# Tuning a nanobody against riboflavin synthase

Target, riboflavin synthase from Actinomycetes (possibly a single domain): MQGHIDGTATLLTVTPGGAWRVLRFSLPPEAAPLVTDKGSIAVDGVSLTVSAISPAEAPEQWFEVSLIPETLAATTLGGRAIGDRVNIETDILARHVERMLALRGVAEARA

Starting nanobody: QVQLVESGGGLVQPGRSLRLSCAASGYTISGLAMAWYRQAPGKQRELVASINNRGSTRYADSVKGRFTISRDNGKNTVYLQMNSLKPEDTAVYYCNVQVLDYWGQGTQVTVSS

The target site combines helical residues (Pro69, Leu72, Ala73, Leu77 to Gly79), a loop (Arg80 to Ile82) and strand residues (Leu11, Val14, Pro16, Arg21, Leu23, Gly83, Asp84). The binder meets it with its three recognition loops, CDR1, CDR2 and CDR3. Numbering is sequential along each chain and follows no antibody scheme.

All structures and binding outcomes here are computed, and none has been measured. Each trial is compared with the parent sequence, the best design up to that point.

## Trial 1: Y27F

Q: What verdict would you give Y27F, in CDR1?

A: Neutral; predicted binding is flat. Binder Tyr27 rests against target Ala73, while phenylalanine finds no lasting contact, so that interaction seems dispensable. The parent sequence stays.

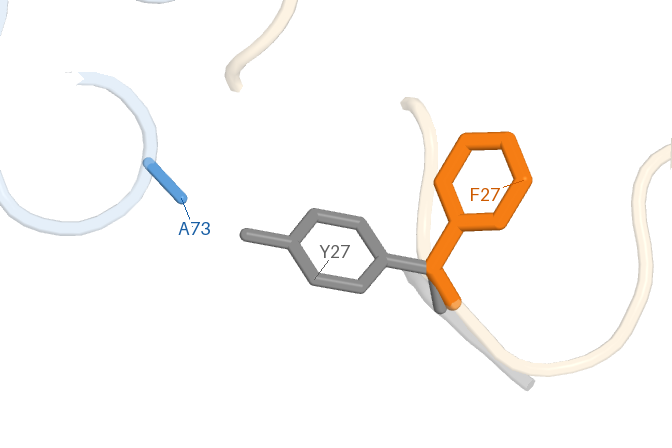
Y27F near target Ala73, with the old side chain gray, the new one orange and the target residue blue. Dashes in these pictures mark polar contacts in a single prediction; the text follows the consensus of the predictions, so the two can differ.

## Trial 2: S50G

Q: Does S50G, in CDR2, make a stronger, weaker or unchanged predicted binder?

A: Much weaker, by prediction. Binder Ser50 only grazes target Ala81, yet the glycine variant cannot be placed reliably on the target. So slight a contact does not explain the loss. Serine stays.

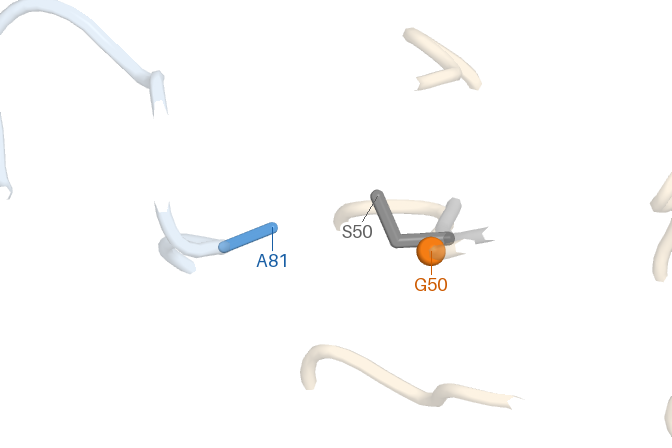
S50G beside target Ala81.

## Trial 3: Q98Y

Q: Could Q98Y, in CDR3, boost predicted affinity?

A: No, it is expected to reduce it. Like binder Gln98, tyrosine touches target Ala81 and Ile82 and hydrogen-bonds to the latter's backbone. Binder Asp101 loses target Arg21, so the ring may shift CDR3. Glutamine stays.

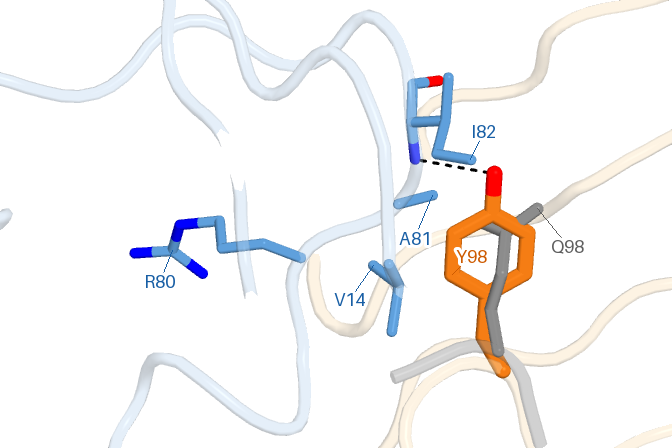
Q98Y with target Val14, Arg80, Ala81 and Ile82.

## Trial 4: L32P

Q: After L32P, in CDR1, is modelled binding tighter or looser?

A: Far looser, the model suggests. Binder Leu32 lies against target Gly78; with proline, no reliable complex emerges. Proline may distort the backbone where neighbouring binder Gly31 and Ala33 hydrogen-bond to the target. The swap is dropped.

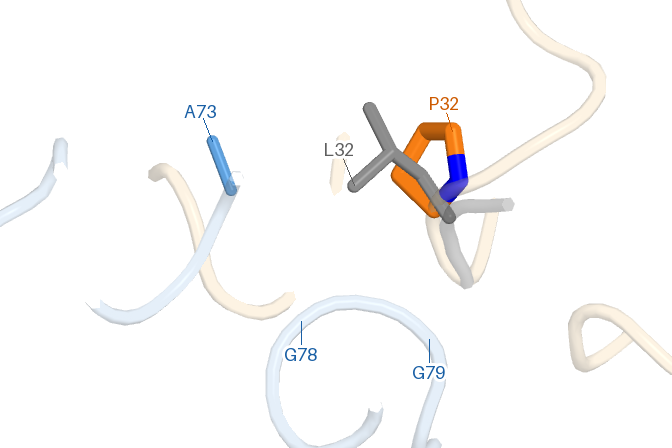
L32P with target Ala73, Gly78 and Gly79.

## Trial 5: Y27L

Q: Quick check on Y27L: gain, loss or wash?

A: A predicted wash. Leucine, like phenylalanine, gives up target Ala73 at no evident cost, so binder position 27 seems not to need a ring. The parent sequence stands.

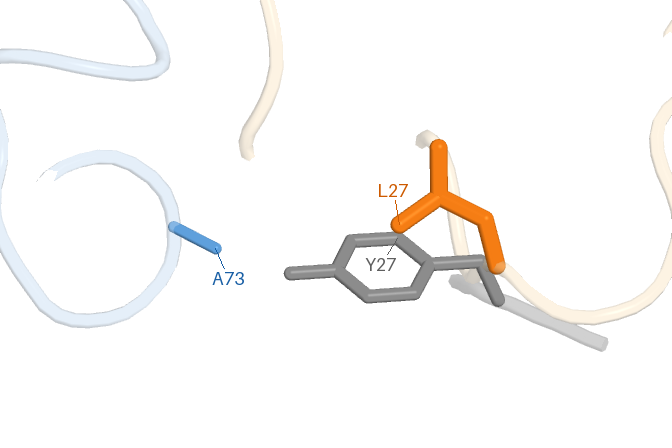
Y27L near target Ala73.

## Trial 6: Y27F+L32T

Q: How would you judge Y27F+L32T?

A: Unfavourable; predicted binding goes down. Binder Phe27 again misses target Ala73, and the shorter Thr32 only brushes target Gly78 and Gly79. Since Y27F alone is neutral, L32T is the likely cause. Neither is kept.

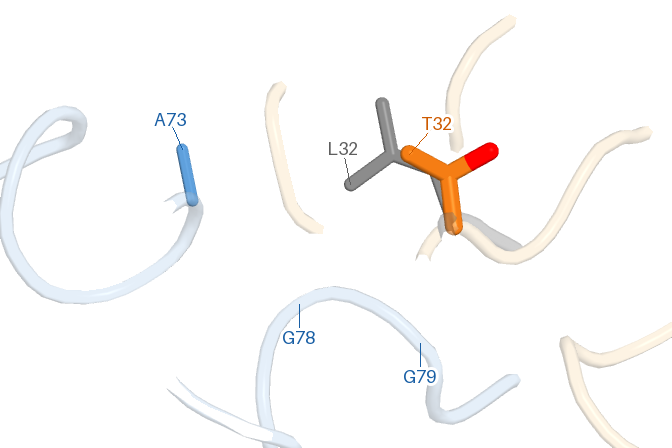
L32T with target Ala73, Gly78 and Gly79.

## Trial 7: S50P+Q98E

Q: Where does S50P+Q98E belong: stronger, weaker or no change?

A: A weaker predicted binder. Binder Pro50 settles against target Ala81, but Glu98 loses the hydrogen bond to target Ile82's backbone, perhaps because glutamate lacks glutamine's amide donor. Either swap could be responsible, and both are dropped.

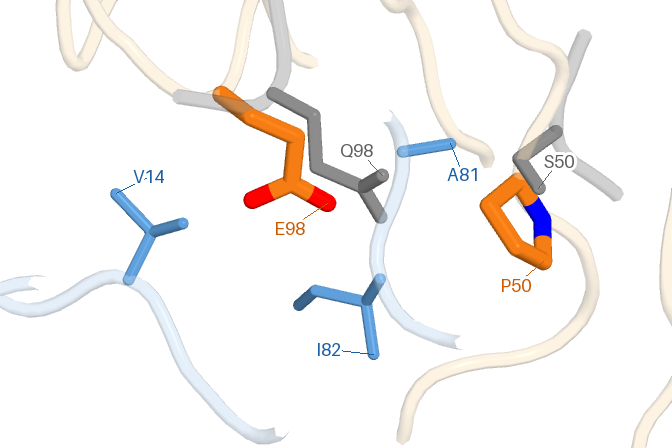
S50P+Q98E with target Val14, Ala81 and Ile82.

## Trial 8: N52T+N53Y

Q: Could N52T+N53Y, in CDR2, raise computed affinity?

A: No, computed affinity falls sharply. Binder position 52 loses its hydrogen bond to target Asp84. Position 53 still touches target Gly79 but stops hydrogen-bonding to it and to Arg80. This polar network probably matters, though neither swap is isolated. Both are discarded.

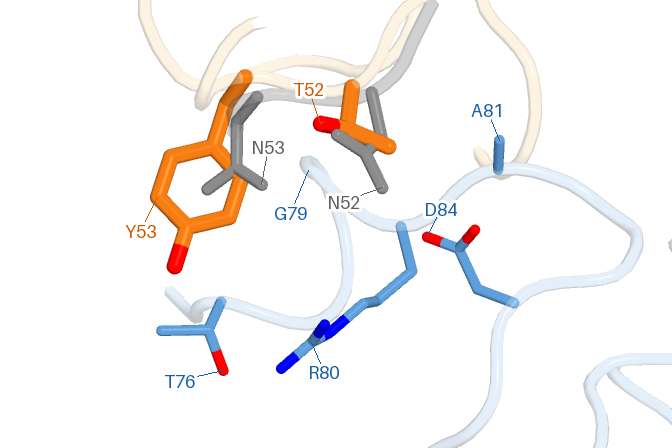
N52T+N53Y with target Gly79, Arg80, Ala81 and Asp84.

## Trial 9: L32N

Q: After L32N, is the binder expected to hold more or less tightly?

A: Far less tightly, in the model. Binder Asn32 gains a hydrogen bond to target Gly78's backbone, but binder Tyr27, Ala33 and Val99 each lose a contact. Leucine's nonpolar bulk may organize these neighbours, and it stays.

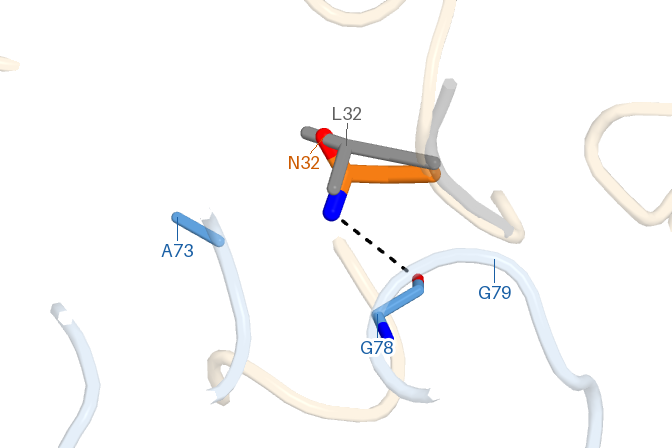
L32N with target Ala73, Gly78 and Gly79.

## Trial 10: N52H

Q: Is N52H a gain, a loss or a wash?

A: A predicted loss. Binder His52 keeps the bond to target Asp84, but binder Asn53 loses its hydrogen bonds to target Gly79 and Arg80. The larger ring may displace the loop. Asparagine stays.

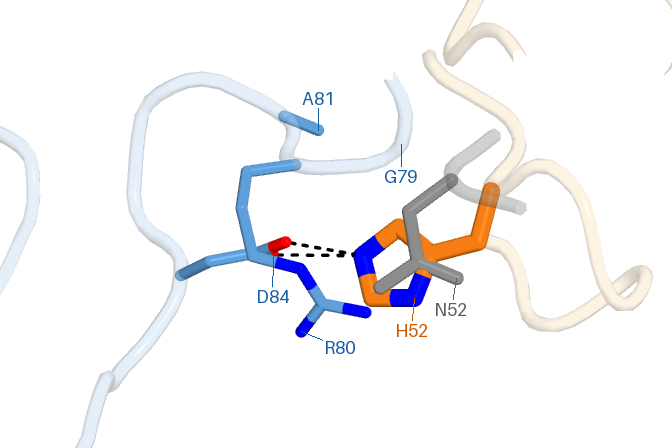
N52H with target Gly79, Arg80, Ala81 and Asp84.

## Trial 11: A33Y

Q: What is your verdict on A33Y, in CDR1?

A: Very unfavourable; predicted binding drops steeply. Binder Ala33 shares a backbone hydrogen bond with target Gly78 and nestles against Gly79, Arg80 and Ala81. Tyrosine yields no dependable binding arrangement, probably for lack of room, and is rejected.

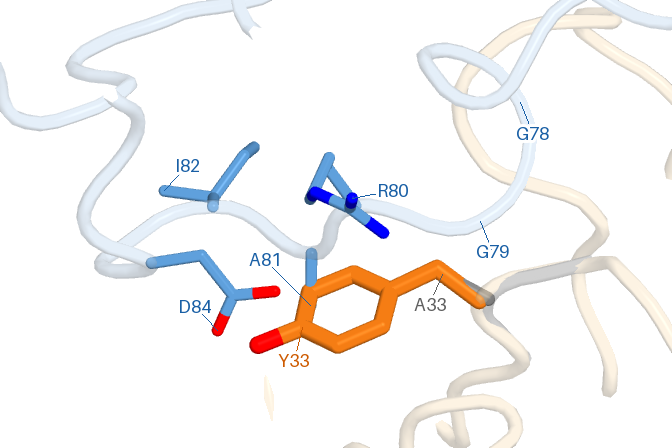
A33Y laid onto the earlier design's pose, with target Gly78 to Ile82 and Asp84.

## Trial 12: N53S+D101Q

Q: Which bin fits N53S+D101Q: stronger, weaker or unchanged?

A: A stronger predicted binder. Binder Ser53 trades a hydrogen bond to target Arg80 for another to Gly79's backbone. In CDR3, uncharged Gln101 keeps aspartate's contacts with target Pro16 and Arg21 and also reaches Val14. This trial cannot apportion the credit. The variant becomes the parent sequence.

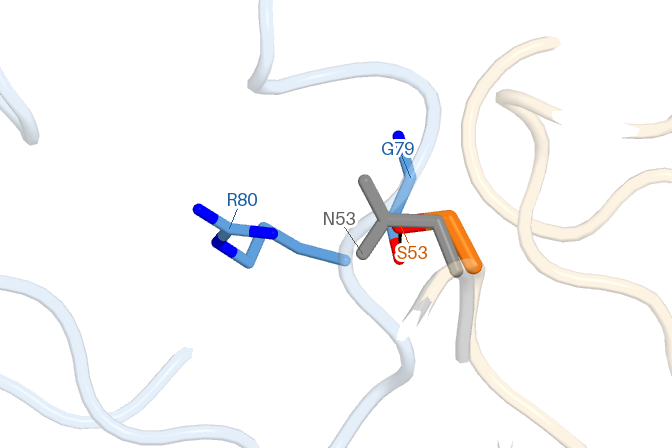
N53S with target Gly79 and Arg80.

## Trial 13: M34Q+Q101G

Q: Could M34Q+Q101G improve predicted binding?

A: No, binding is expected to weaken. Binder Gly101 loses target Val14 and Pro16 and scarcely reaches Arg21. Binder position 34, in CDR1, has no stable target contact either way, but could affect folding. Neither swap is kept.

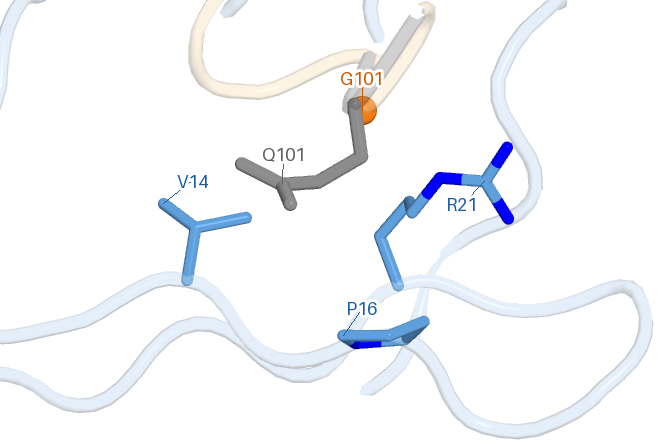
Q101G with target Val14, Pro16 and Arg21.

## Trial 14: S53N

Q: After S53N, is modelled binding tighter or looser?

A: Apparently neither; the prediction is about level. Binder Asn53 regains target Arg80 and gives up serine's extra bond to Gly79. This variant differs from the start only by D101Q, which therefore probably drives the gain in trial 12. The parent sequence keeps Ser53.

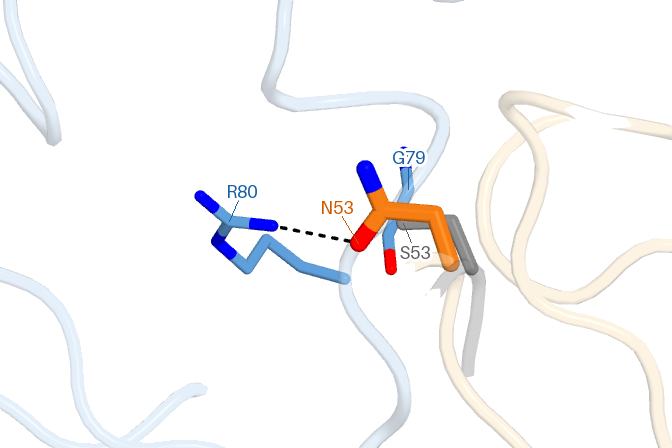
S53N with target Gly79 and Arg80.

## Trial 15: L100D

Q: Quick check on L100D, in CDR3: gain, loss or wash?

A: A large predicted loss. In the parent sequence, Leu100 covers target Pro69, Leu72 and Ala73. Aspartate keeps only Leu72 and the backbone bond to target Arg21. A charge likely suits this nonpolar patch poorly. Leucine stays.

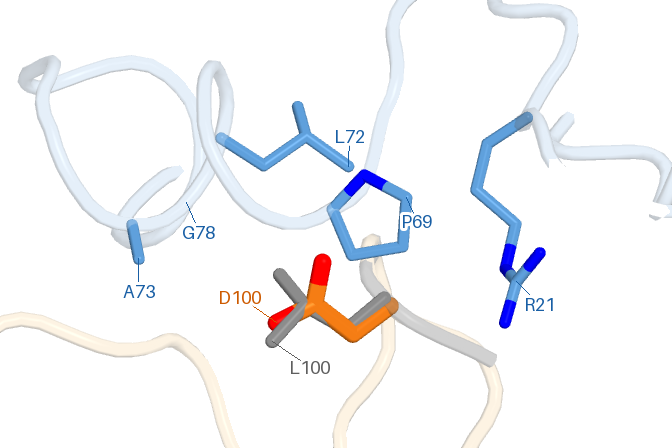
L100D with target Arg21, Pro69, Leu72 and Ala73.

## Trial 16: L32Q+V99I

Q: What verdict does L32Q+V99I earn?

A: Unfavourable; computed binding declines. Binder Ile99, in CDR3, exchanges target Val14 for Leu23, Leu72 and Arg80. Binder Gln32 loses the parent leucine's contact with target Ala73, and binder Ala33 loses packing too. Earlier trials cast suspicion on L32Q without proving it responsible. Both swaps are dropped.

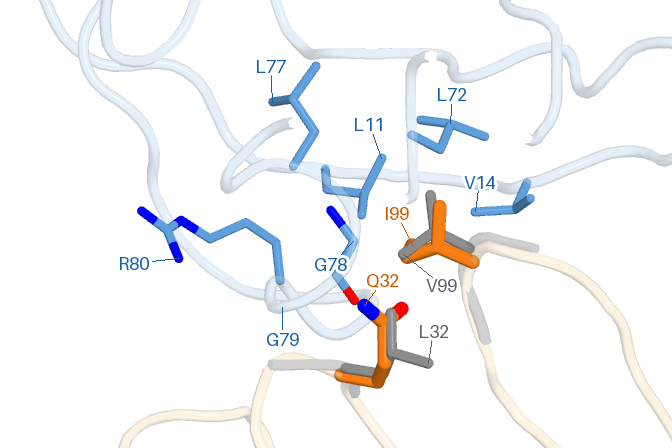
L32Q+V99I with target Val14, Leu72, Gly78, Gly79 and Arg80.

## Trial 17: L100F

Q: How would you sort L100F: stronger, weaker or unchanged?

A: Weaker, by prediction. Binder Phe100 retains all of leucine's target partners. Binder Tyr27 leaves target Ala73, but that was harmless earlier, so the contacts offer no clear explanation. Leucine stays.

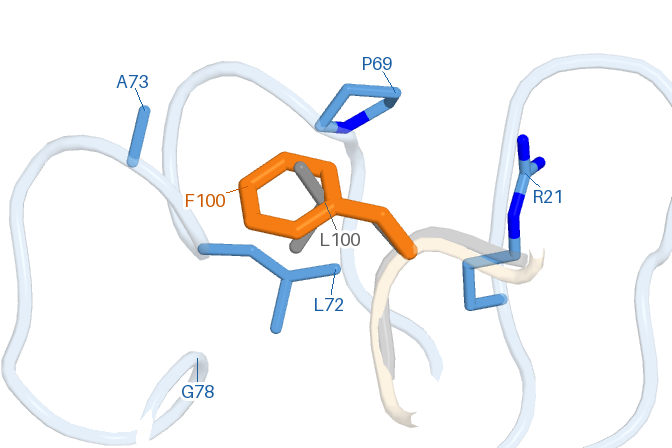
L100F with target Arg21, Pro69, Leu72 and Ala73.

## Trial 18: V99L

Q: Could V99L boost predicted affinity?

A: Yes, it is expected to. Binder Val99 touches target Val14 and Gly78; leucine keeps Val14 and trades Gly78 for Leu11, Leu23 and Arg80. Its longer reach into this largely hydrophobic patch seems to outweigh contacts lost by binder Gln98 and Leu100. The swap is kept.

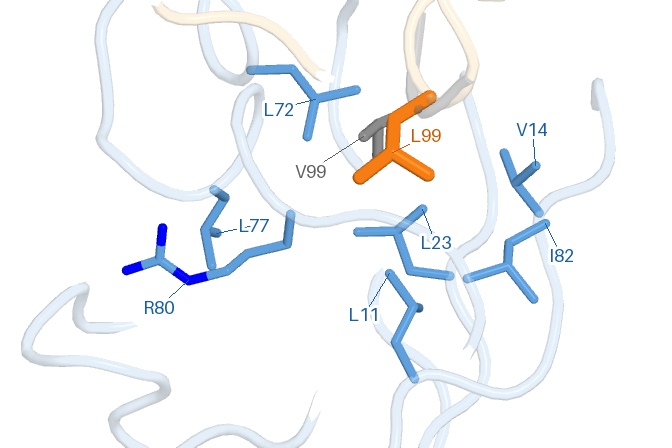
V99L with target Leu11, Val14, Leu23 and Arg80.

## The final design: N53S+V99L+D101Q

The best design has a confidently modelled interface and is predicted to bind far better than the start.

Final sequence: QVQLVESGGGLVQPGRSLRLSCAASGYTISGLAMAWYRQAPGKQRELVASINSRGSTRYADSVKGRFTISRDNGKNTVYLQMNSLKPEDTAVYYCNVQLLQYWGQGTQVTVSS

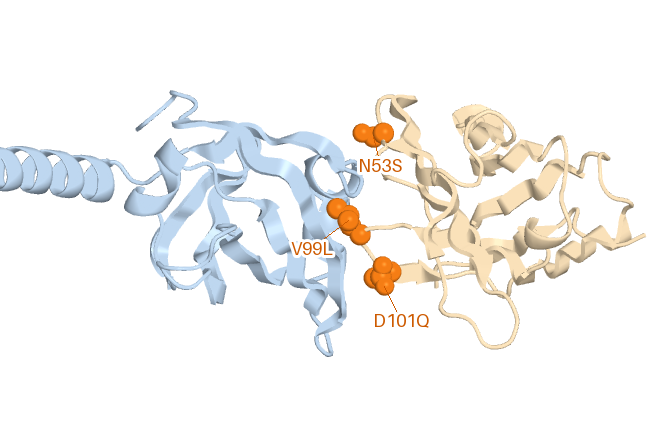
The whole final complex, with the target pale blue, the binder pale orange and side chains that differ from the start as orange spheres.

## What this target wants

In CDR3, the predictions favour leucine at binder position 99, reaching target Leu11, Val14 and Leu23, and at 100, covering target Pro69 and Leu72. They favour glutamine on either side: binder Gln98 hydrogen-bonds to target Ile82's backbone, and binder Gln101 lies against target Val14 and Arg21.

Target Gly78 and Gly79, lacking side chains, allow close backbone hydrogen bonds, which binder Leu32 and the small Ala33 appear to support. In CDR2, the predictions favour compact polar residues: Ser50, Asn52 facing target Asp84, and serine or asparagine at 53. Binder Arg58 forms a modelled salt bridge with target Asp84, though no trial tests it.

Binder position 27 tolerates phenylalanine or leucine. The predictions argue most strongly against proline or asparagine at 32, a bulky ring at 33, glycine at 50, a negative charge at 100 and the N52T+N53Y pair, and they also disfavour the rings tried at 52, 98 and 100.